# Substitutions in a minibinder against 2-amino-4-hydroxy-6-hydroxymethyldihydropteridine pyrophosphokinase

The target was 2-amino-4-hydroxy-6-hydroxymethyldihydropteridine pyrophosphokinase from Hyphomonadaceae.

Target sequence: MKEAALAFGSNLGDSRAMIERAIAVLGEMAAVRVTRVSSFYRTPPWGVDDQPDFINACALVETSYSPEALLAACKDLEKALGREEATRWGPRLIDVDVLWMAGETRDTATLSLPHPRLTERAFVLVPLAEIGPNLEIGGARVQAHLARLKADDRDAVIALE

Starting minibinder: MKFKFLRFDDQLFVLAFDDDNVYLFIFKDGKISEEEAKEIAEKIIKGELEENEDVIAVAMPRA

This is the structural model for those sequences.
């Protein structure tokens, strides 16, 4: 099994419960062992003024999936959980992404690994640094990537109780 | 086929495992019995019943 990092985001419905349930499902899969789960964080929506704040979290897992299979499982889980609300409205209610997998690199039309924007996103780096500050991603430790962000961007990511 | 259950106040999740897939069923009735939920899940997998407003079904890769 290889270590991987996942990101979760939701801003519709009971966002914390939805993320908790996504993690619970992943933990029952034989190909996945959840090793760490971050606190939950509230963040402002990027570039969309009339949406609720996001709830974000990260998890560390050990997995026997290939990067492509792990991504496919995450996206199928998004659809299952989002379809639970689909009779009411629209787009996905939860985002489940693969950030990184130990020893794996992808740069294809369907998968970039490590995730290309994780080093720019406080709502990823804050929860990820909680559970994996010393992980080496993109040529530096997660905590170093976090330290490079503007303080205002880091401070907008607020831990939930 | 092996089954696992995750019960929440408002939903029951059923995971069913075969050689190739993990099936996830989301039952909106959190008080449905595991036995009834398993029967419905088995029927959907066999094509004897379709998903509907009360149960959502998704297949995911096993590995």
């Amino acid at each position: 099994m290889k270590e991987a990092a996942l990101a979760f985001g939701s801003n519709l419905g009971d966002s914390r419960a939805m993320i908790e349930r996504a993690i619970a499902v992943l933990g029952e899969m034989a190909a996945v062992r959840v090793t760490r789960v971050s606190s939950f964080y509230r963040t402002p929506p990027w570039g969309v003024d009339d949406q609720p704040d996001f709830i974000n979290a990260c998890a560390l897992v050990e997995t026997s999936y290939s990067p492509e299979a792990l991504l496919a499982a995450c996206k199928d889980l998004e659809k299952a959980l989002g379809r639970e609300e689909a009779t009411r409205w629209g787009p996905r209610l939860i985002d489940v992404d693969v950030l990184w997998m130990a020893g794996e690199t992808r740069d294809t039309a369907t998968l970039s690994l490590p995730h290309p924007r994780l080093t720019e996103r406080a709502f990823v780096l804050v929860p990820l640094a909680e559970i994996g500050p010393n992980l080496e991603i993109g040529g530096a430790r997660v905590q170093a990537h976090l330290a490079r962000l503007k303080a205002d961007d880091r401070d907008a990511v607020i831990a939930l109780e | 086929m092996k089954f696992k259950f995750l019960r929440f106040d408002d939903q029951l999740f059923v995971l069913a495992f075969d050689d190739d897939n993990v099936y996830l069923f989301i039952f909106k009735d959190g008080k449905i019995s595991e036995e009834e939920a398993k029967e419905i899940a088995e029927k959907i997998i066999k094509g004897e019943l379709e998903e509907n407003e009360d149960v959502i079904a998704v297949a995911m890769p096993r590995a």

Nothing was measured in the laboratory: the structures were computed, and each effect was judged from a model's assessment of the interface.

## Trial 1: L6F+A59N+P61V+A63Y

L6F+A59N+P61V+A63Y caused a large predicted loss. Binder L6, on the first strand, had rested against target A24, V25 and E28, while binder P61 had made a backbone hydrogen bond to target Y65. Positions 59 and 63 were peripheral. The variant could not be placed reliably, leaving the cause unresolved.

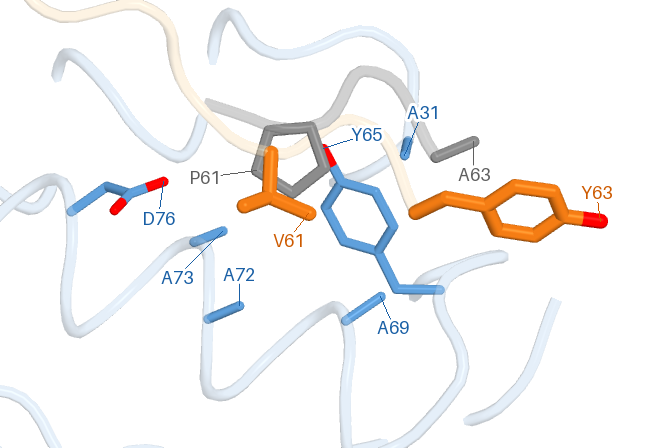
Binder P61V and A63Y near target Y65, A69 and D76, with old side chains gray, new ones orange and target residues blue. The close-ups each come from a single predicted structure, whose polar contacts are dashed; the description keeps to bonds found in a majority of the models.

## Trial 2: A57Y+A63S

Predicted affinity increased with A57Y+A63S, which became the parent sequence. Binder position 57 lost its backbone hydrogen bond to target R83, and S63 only grazed target Y65. However, binder I56 gained packing against target A80, and binder M60 against target A73, so the benefit may have been indirect.

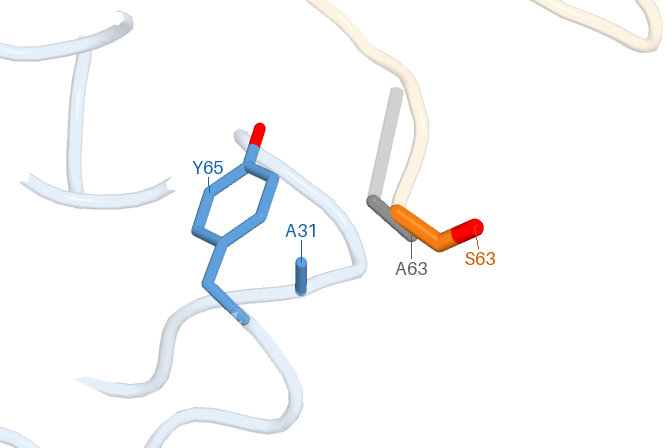
Binder A63S beside target A31 and Y65.

## Trial 3: D10N+F17Y+S33E+Y57A

D10N+F17Y+S33E+Y57A made binding much less likely, by the model. Neutralizing binder D10 reduced its salt bridge with target R21 to a hydrogen bond. Binder Y17 bonded to the target E28 backbone, but binder K4 ceased to, and position 33 remained clear of the target. Both packing contacts gained in trial 2 disappeared, possibly because alanine returned at position 57.

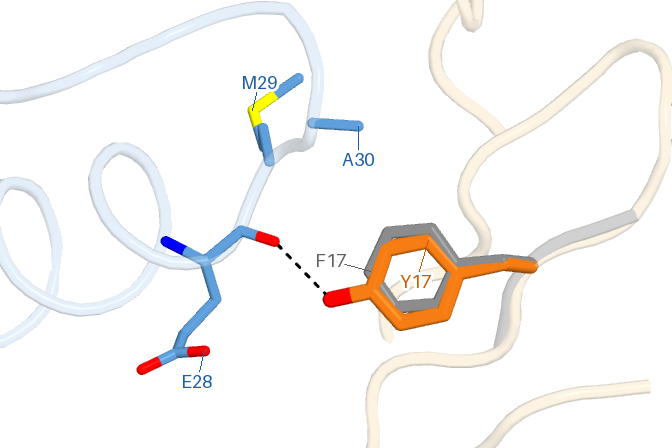
Binder F17Y beside target E28, M29 and A30.

## Trial 4: L15Q+S63L

L15Q+S63L was predicted to be very harmful, and no dependable complex emerged. Binder L15, on the second strand, had lain against target E28, whereas S63 had made little contact. A polar glutamine may have covered the glutamate's carbon chain poorly, although the added bulk at position 63 could also have mattered.

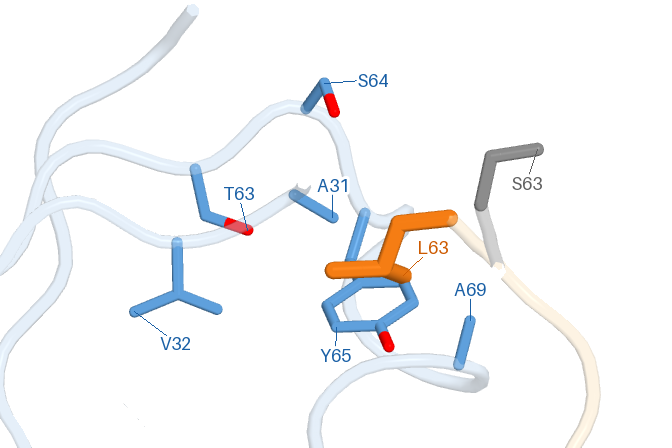
Binder S63L, overlaid on the parent's pose, near target A31, S64, Y65 and A69.

## Trial 5: L6K+R62V

Predicted affinity decreased sharply with L6K+R62V. Binder K6 formed a salt bridge with target E28 but gave up the leucine's contacts with target A24 and V25. Binder position 62 was marginal before and after. An exposed ion pair was probably poor compensation for leaving this nonpolar patch of helix uncovered.

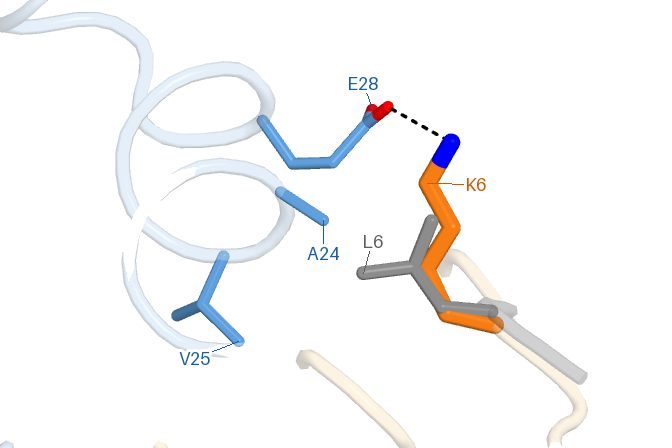
Binder L6K against target A24, V25 and E28.

## Trial 6: L6H+Q11N

L6H+Q11N produced a large predicted loss. Binder H6 hydrogen-bonded to target E28 but no longer packed against A24 or V25. The shorter binder N11 bonded to target E84 instead of R21. Target R21 also lost its contacts with binder D10 and F13, and a new salt bridge from binder D9 evidently did not make up for these changes.

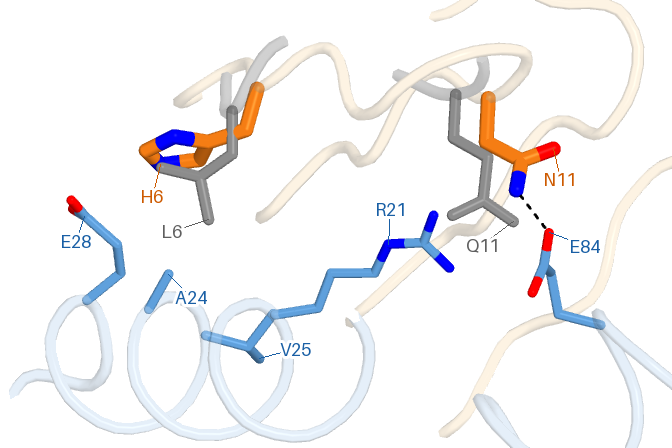
Binder L6H and Q11N among target R21, A24, V25, E28 and E84.

## Trial 7: L6Q+F13L

By the model, L6Q+F13L was far less likely to bind. Binder F13 had spanned target R21, V25 and L81, sharing V25 with binder L6. Making one side chain polar and the other smaller plausibly weakened this hydrophobic cluster, but the variant's position was too uncertain to inspect.

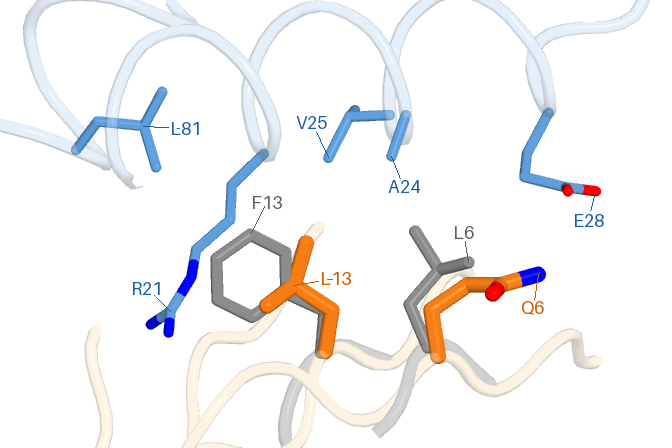
Binder L6Q and F13L, overlaid on the parent's pose, near target A24, V25 and L81.

## Trial 8: L6S+D10E+F13E+E51F

A steep fall in predicted affinity followed L6S+D10E+F13E+E51F, with no reliable binding arrangement. Serine and glutamate replaced the two hydrophobic binder residues over target V25. The other substitutions lengthened the acidic partner of target R21 and removed binder E51, which had paired with target R83. Any of these could have contributed.

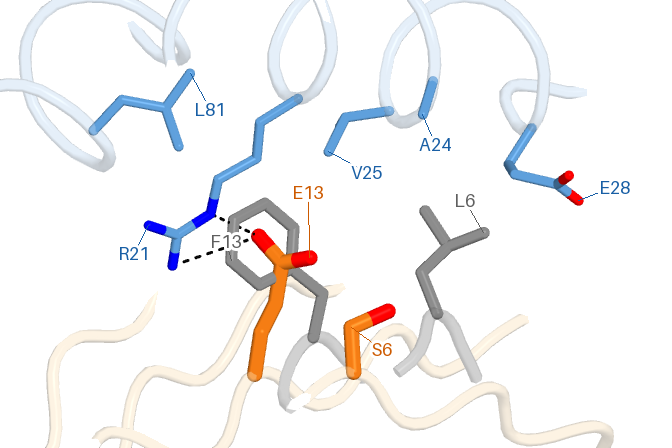
Binder F13E and L6S near target R21, V25, E28 and L81.

## Trial 9: L6Y+F13W+I56L+V58P

L6Y+F13W+I56L+V58P was also predicted to be very harmful, and its placement was uncertain. Larger rings at binder positions 6 and 13 may have crowded target V25. On the fourth strand, binder I56 had contacted target A80 and R83, and V58 had contacted D76 and A80. Proline, lacking a backbone NH, could have distorted that strand.

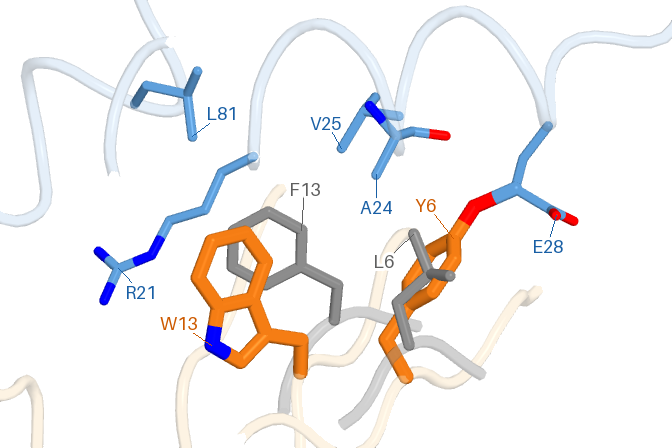
Binder L6Y and F13W near target R21, A24, V25 and L81.

## Trial 10: L15F+F17K+I56V+P61L

With L15F+F17K+I56V+P61L, predicted affinity decreased greatly. The substitutions enlarged the binder side chain over target E28, put a charge near target M29, shortened the residue against target A80 and R83, and altered the loop bonded to target Y65. Without a trustworthy complex, their effects could not be separated.

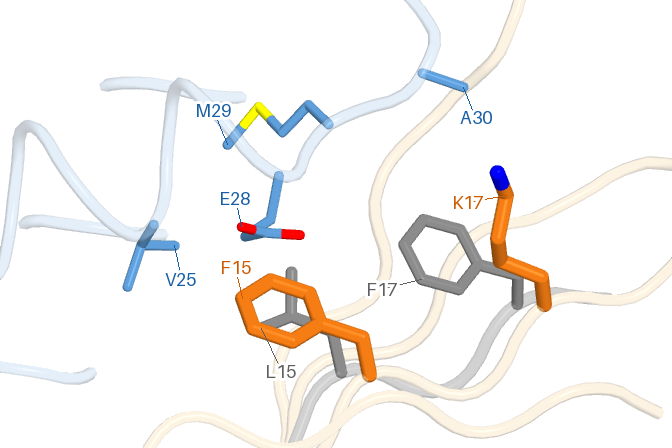
Binder L15F and F17K near target V25, E28, M29 and A30.

## Trial 11: I56T+A59V

I56T+A59V gave a predicted gain and was carried forward in the parent sequence. Binder T56 kept its contact with target R83 but lost A80, while V59, like the alanine, only brushed target D76. These contacts did not explain the gain. Both new residues are β-branched and may have favored the fourth strand's conformation.

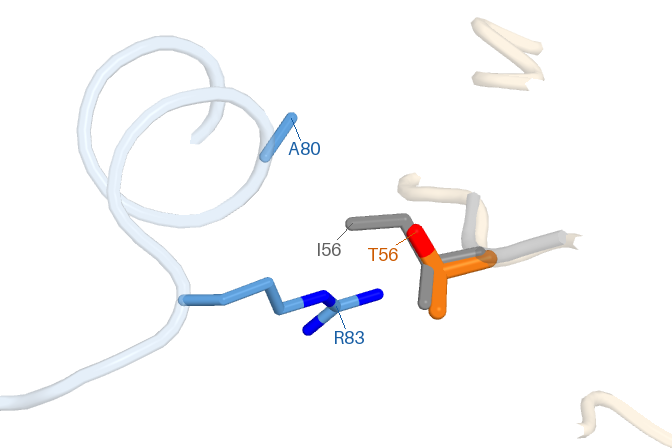
Binder I56T beside target A80 and R83.

## Trial 12: L6W+T56E

L6W+T56E brought a large predicted loss and no credible placement. Tryptophan may have been too bulky for the site binder L6 had occupied against target A24, V25 and E28. The acid introduced at binder position 56, beside target R83, could have shared responsibility.

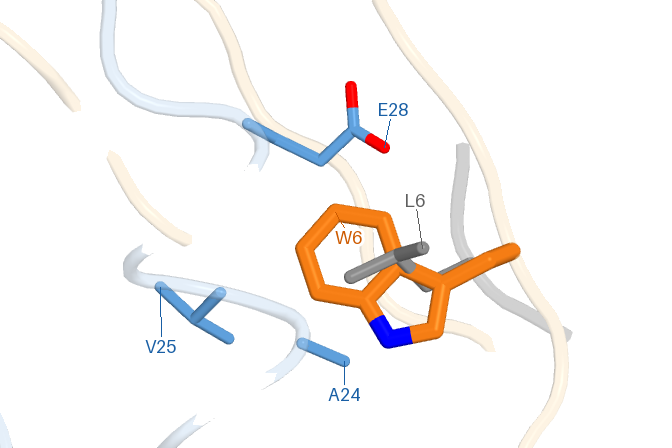
Binder L6W, overlaid on the parent's pose, near target A24, V25 and E28.

## Trial 13: L15W+Y57Q

The model rated L15W+Y57Q much less likely to bind and could not position it with confidence. In this parent, binder L15 lay against target E28, and Y57 had regained a backbone hydrogen bond to target R83. Glutamine could in principle retain that bond, so crowding by tryptophan was a plausible but unisolated cause.

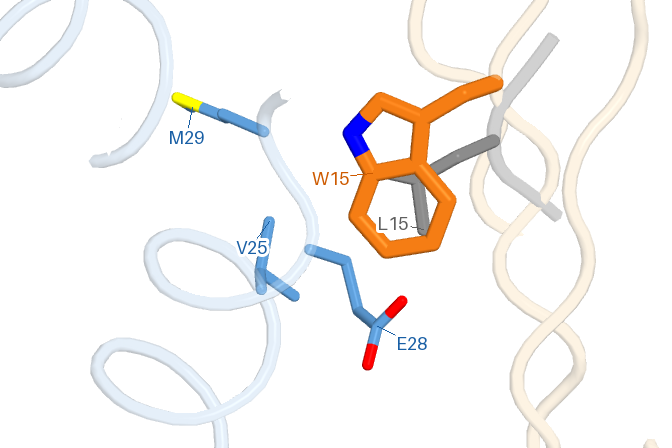
Binder L15W near target V25, E28 and M29.

## Trial 14: D10Y+P61V

Predicted affinity dropped sharply with D10Y+P61V. Binder V61 added a backbone hydrogen bond to target D76 and packed against target A69 and A72 instead of Y65. Binder R62 gained a backbone bond to target Y65, although M60 lost target A73. Meanwhile, binder Y10 made no lasting contact, and losing the salt bridge to target R21 may have outweighed the loop's gains.

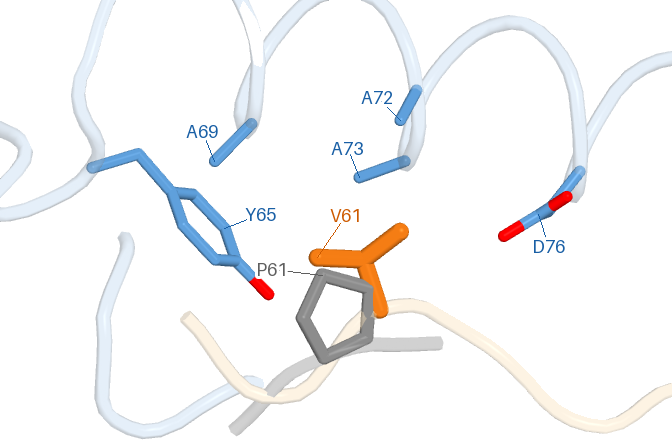
Binder P61V among target Y65, A69, A72, A73 and D76.

## Trial 15: F13Y+T56E

F13Y+T56E was predicted to be harmful, though less so than the previous trial. Binder Y13 retained contacts with target R21, V25 and L81, and binder E56 added a salt bridge to target R83. The contacts thus offered no clear explanation, although a hydroxyl in nonpolar surroundings may have been costly.

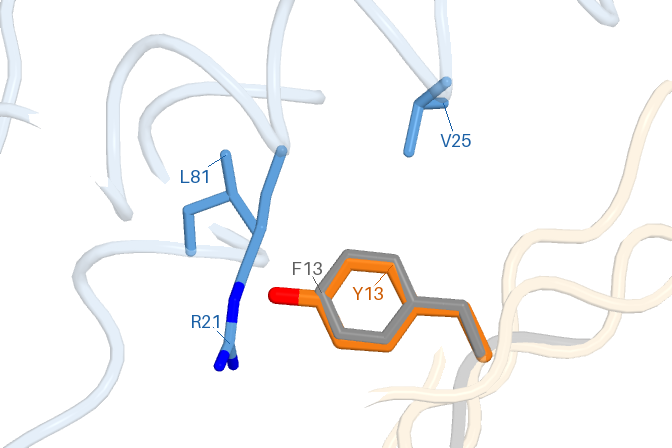
Binder F13Y against target R21, V25 and L81.

## Trial 16: F8Q+M60R

F8Q+M60R led to a large predicted loss, leaving the complex poorly defined. Binder F8 had packed against target R21, and binder M60 had reached among target M29, A73 and D76. Despite the nearby aspartate, arginine may have suited that partly hydrophobic site poorly. Removing the ring at position 8 could equally have mattered.

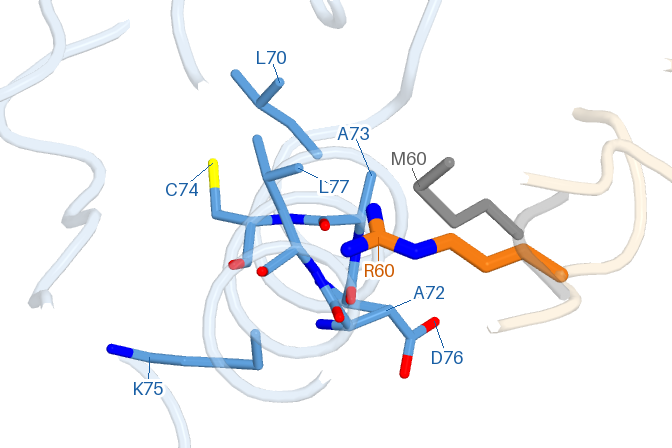
Binder M60R, overlaid on the parent's pose, near target A73, D76 and L77.

## Trial 17: F17Q+V58T+P61A+R62A

F17Q+V58T+P61A+R62A increased predicted affinity and became the parent sequence. Binder Q17 replaced a weakly engaged ring, hydrogen-bonding to the backbone of target E28 and A30 and packing against M29. Binder T58 preserved contacts with target D76 and A80, and A62 stayed peripheral. Binder A61 kept the backbone bond to target Y65, added one to D76, probably through its newly available NH, and settled against A72 and A73.

Binder L15, M60 and S63 gained packing against target M29, L77 and Y65, respectively, while K4 lost its bond to the target E28 backbone and M60 lost target A73. No single substitution could be credited.

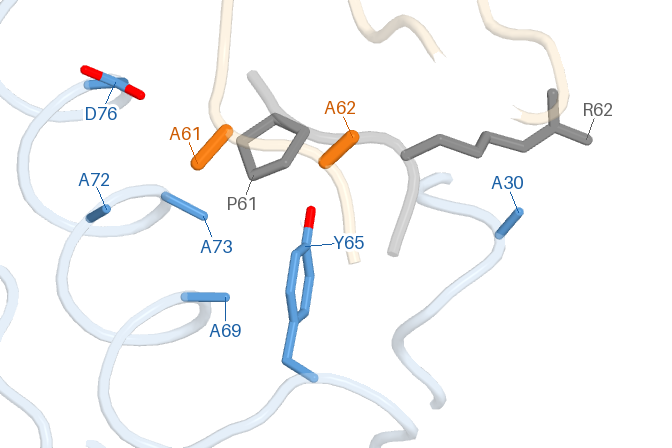
Binder P61A and R62A near target Y65, A69, A72, A73 and D76.

## Trial 18: K4T+F8Y

K4T+F8Y was predicted to be harmless but offered no gain, and was not retained. Binder T4 lost the salt bridge to target E28, while Y8 still packed against target R21. Binder V22 picked up target M29 as L15 and Q17 lost it, and binder M60 lost target L77. The salt bridge therefore appeared dispensable in this combination.

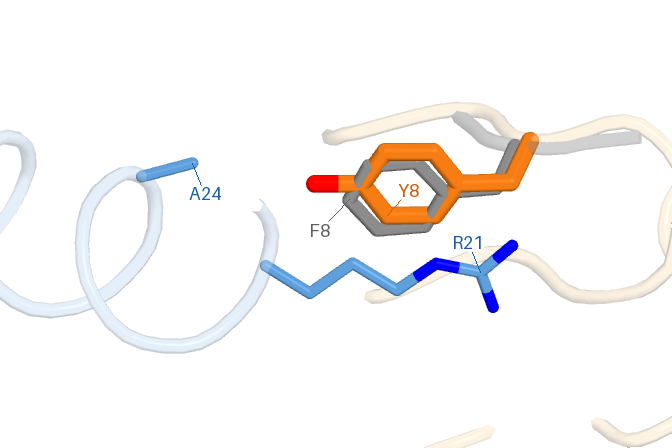
Binder F8Y beside target R21 and A24.

## What the predictions favored

The best design came from trial 17 and carried F17Q+I56T+A57Y+V58T+A59V+P61A+R62A+A63S. Its interface was confidently modelled, with a large predicted gain over the start.

Final minibinder: MKFKFLRFDDQLFVLAQDDDNVYLFIFKDGKISEEEAKEIAEKIIKGELEENEDVTYTVMAAS

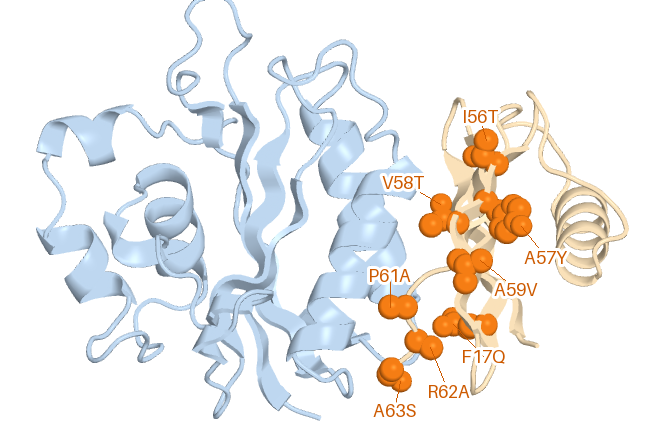
The final complex, with the target pale blue, the binder pale orange and substituted side chains as orange spheres.

The predictions favored hydrophobic cover over the target's helices: binder L6, F13 and L24 around target V25, L15 against E28 and M29, I26 against A80, and M60 against M29, D76 and L77. At target R21, they favored an aromatic residue at binder position 8, aspartate at 10 and glutamine at 11. Improved designs combined small residues at binder positions 56, 58 and 61 with glutamine at 17, where it could bond to target backbone.

Every substitution was tested in combination, so these preferences remained inferences. The predictions argued against polar or bulkier residues at binder positions 6 and 15, replacing F13 or D10, proline at 58, and a charge at 60. Above all, they disfavored trading hydrophobic packing for an additional salt bridge or hydrogen bond.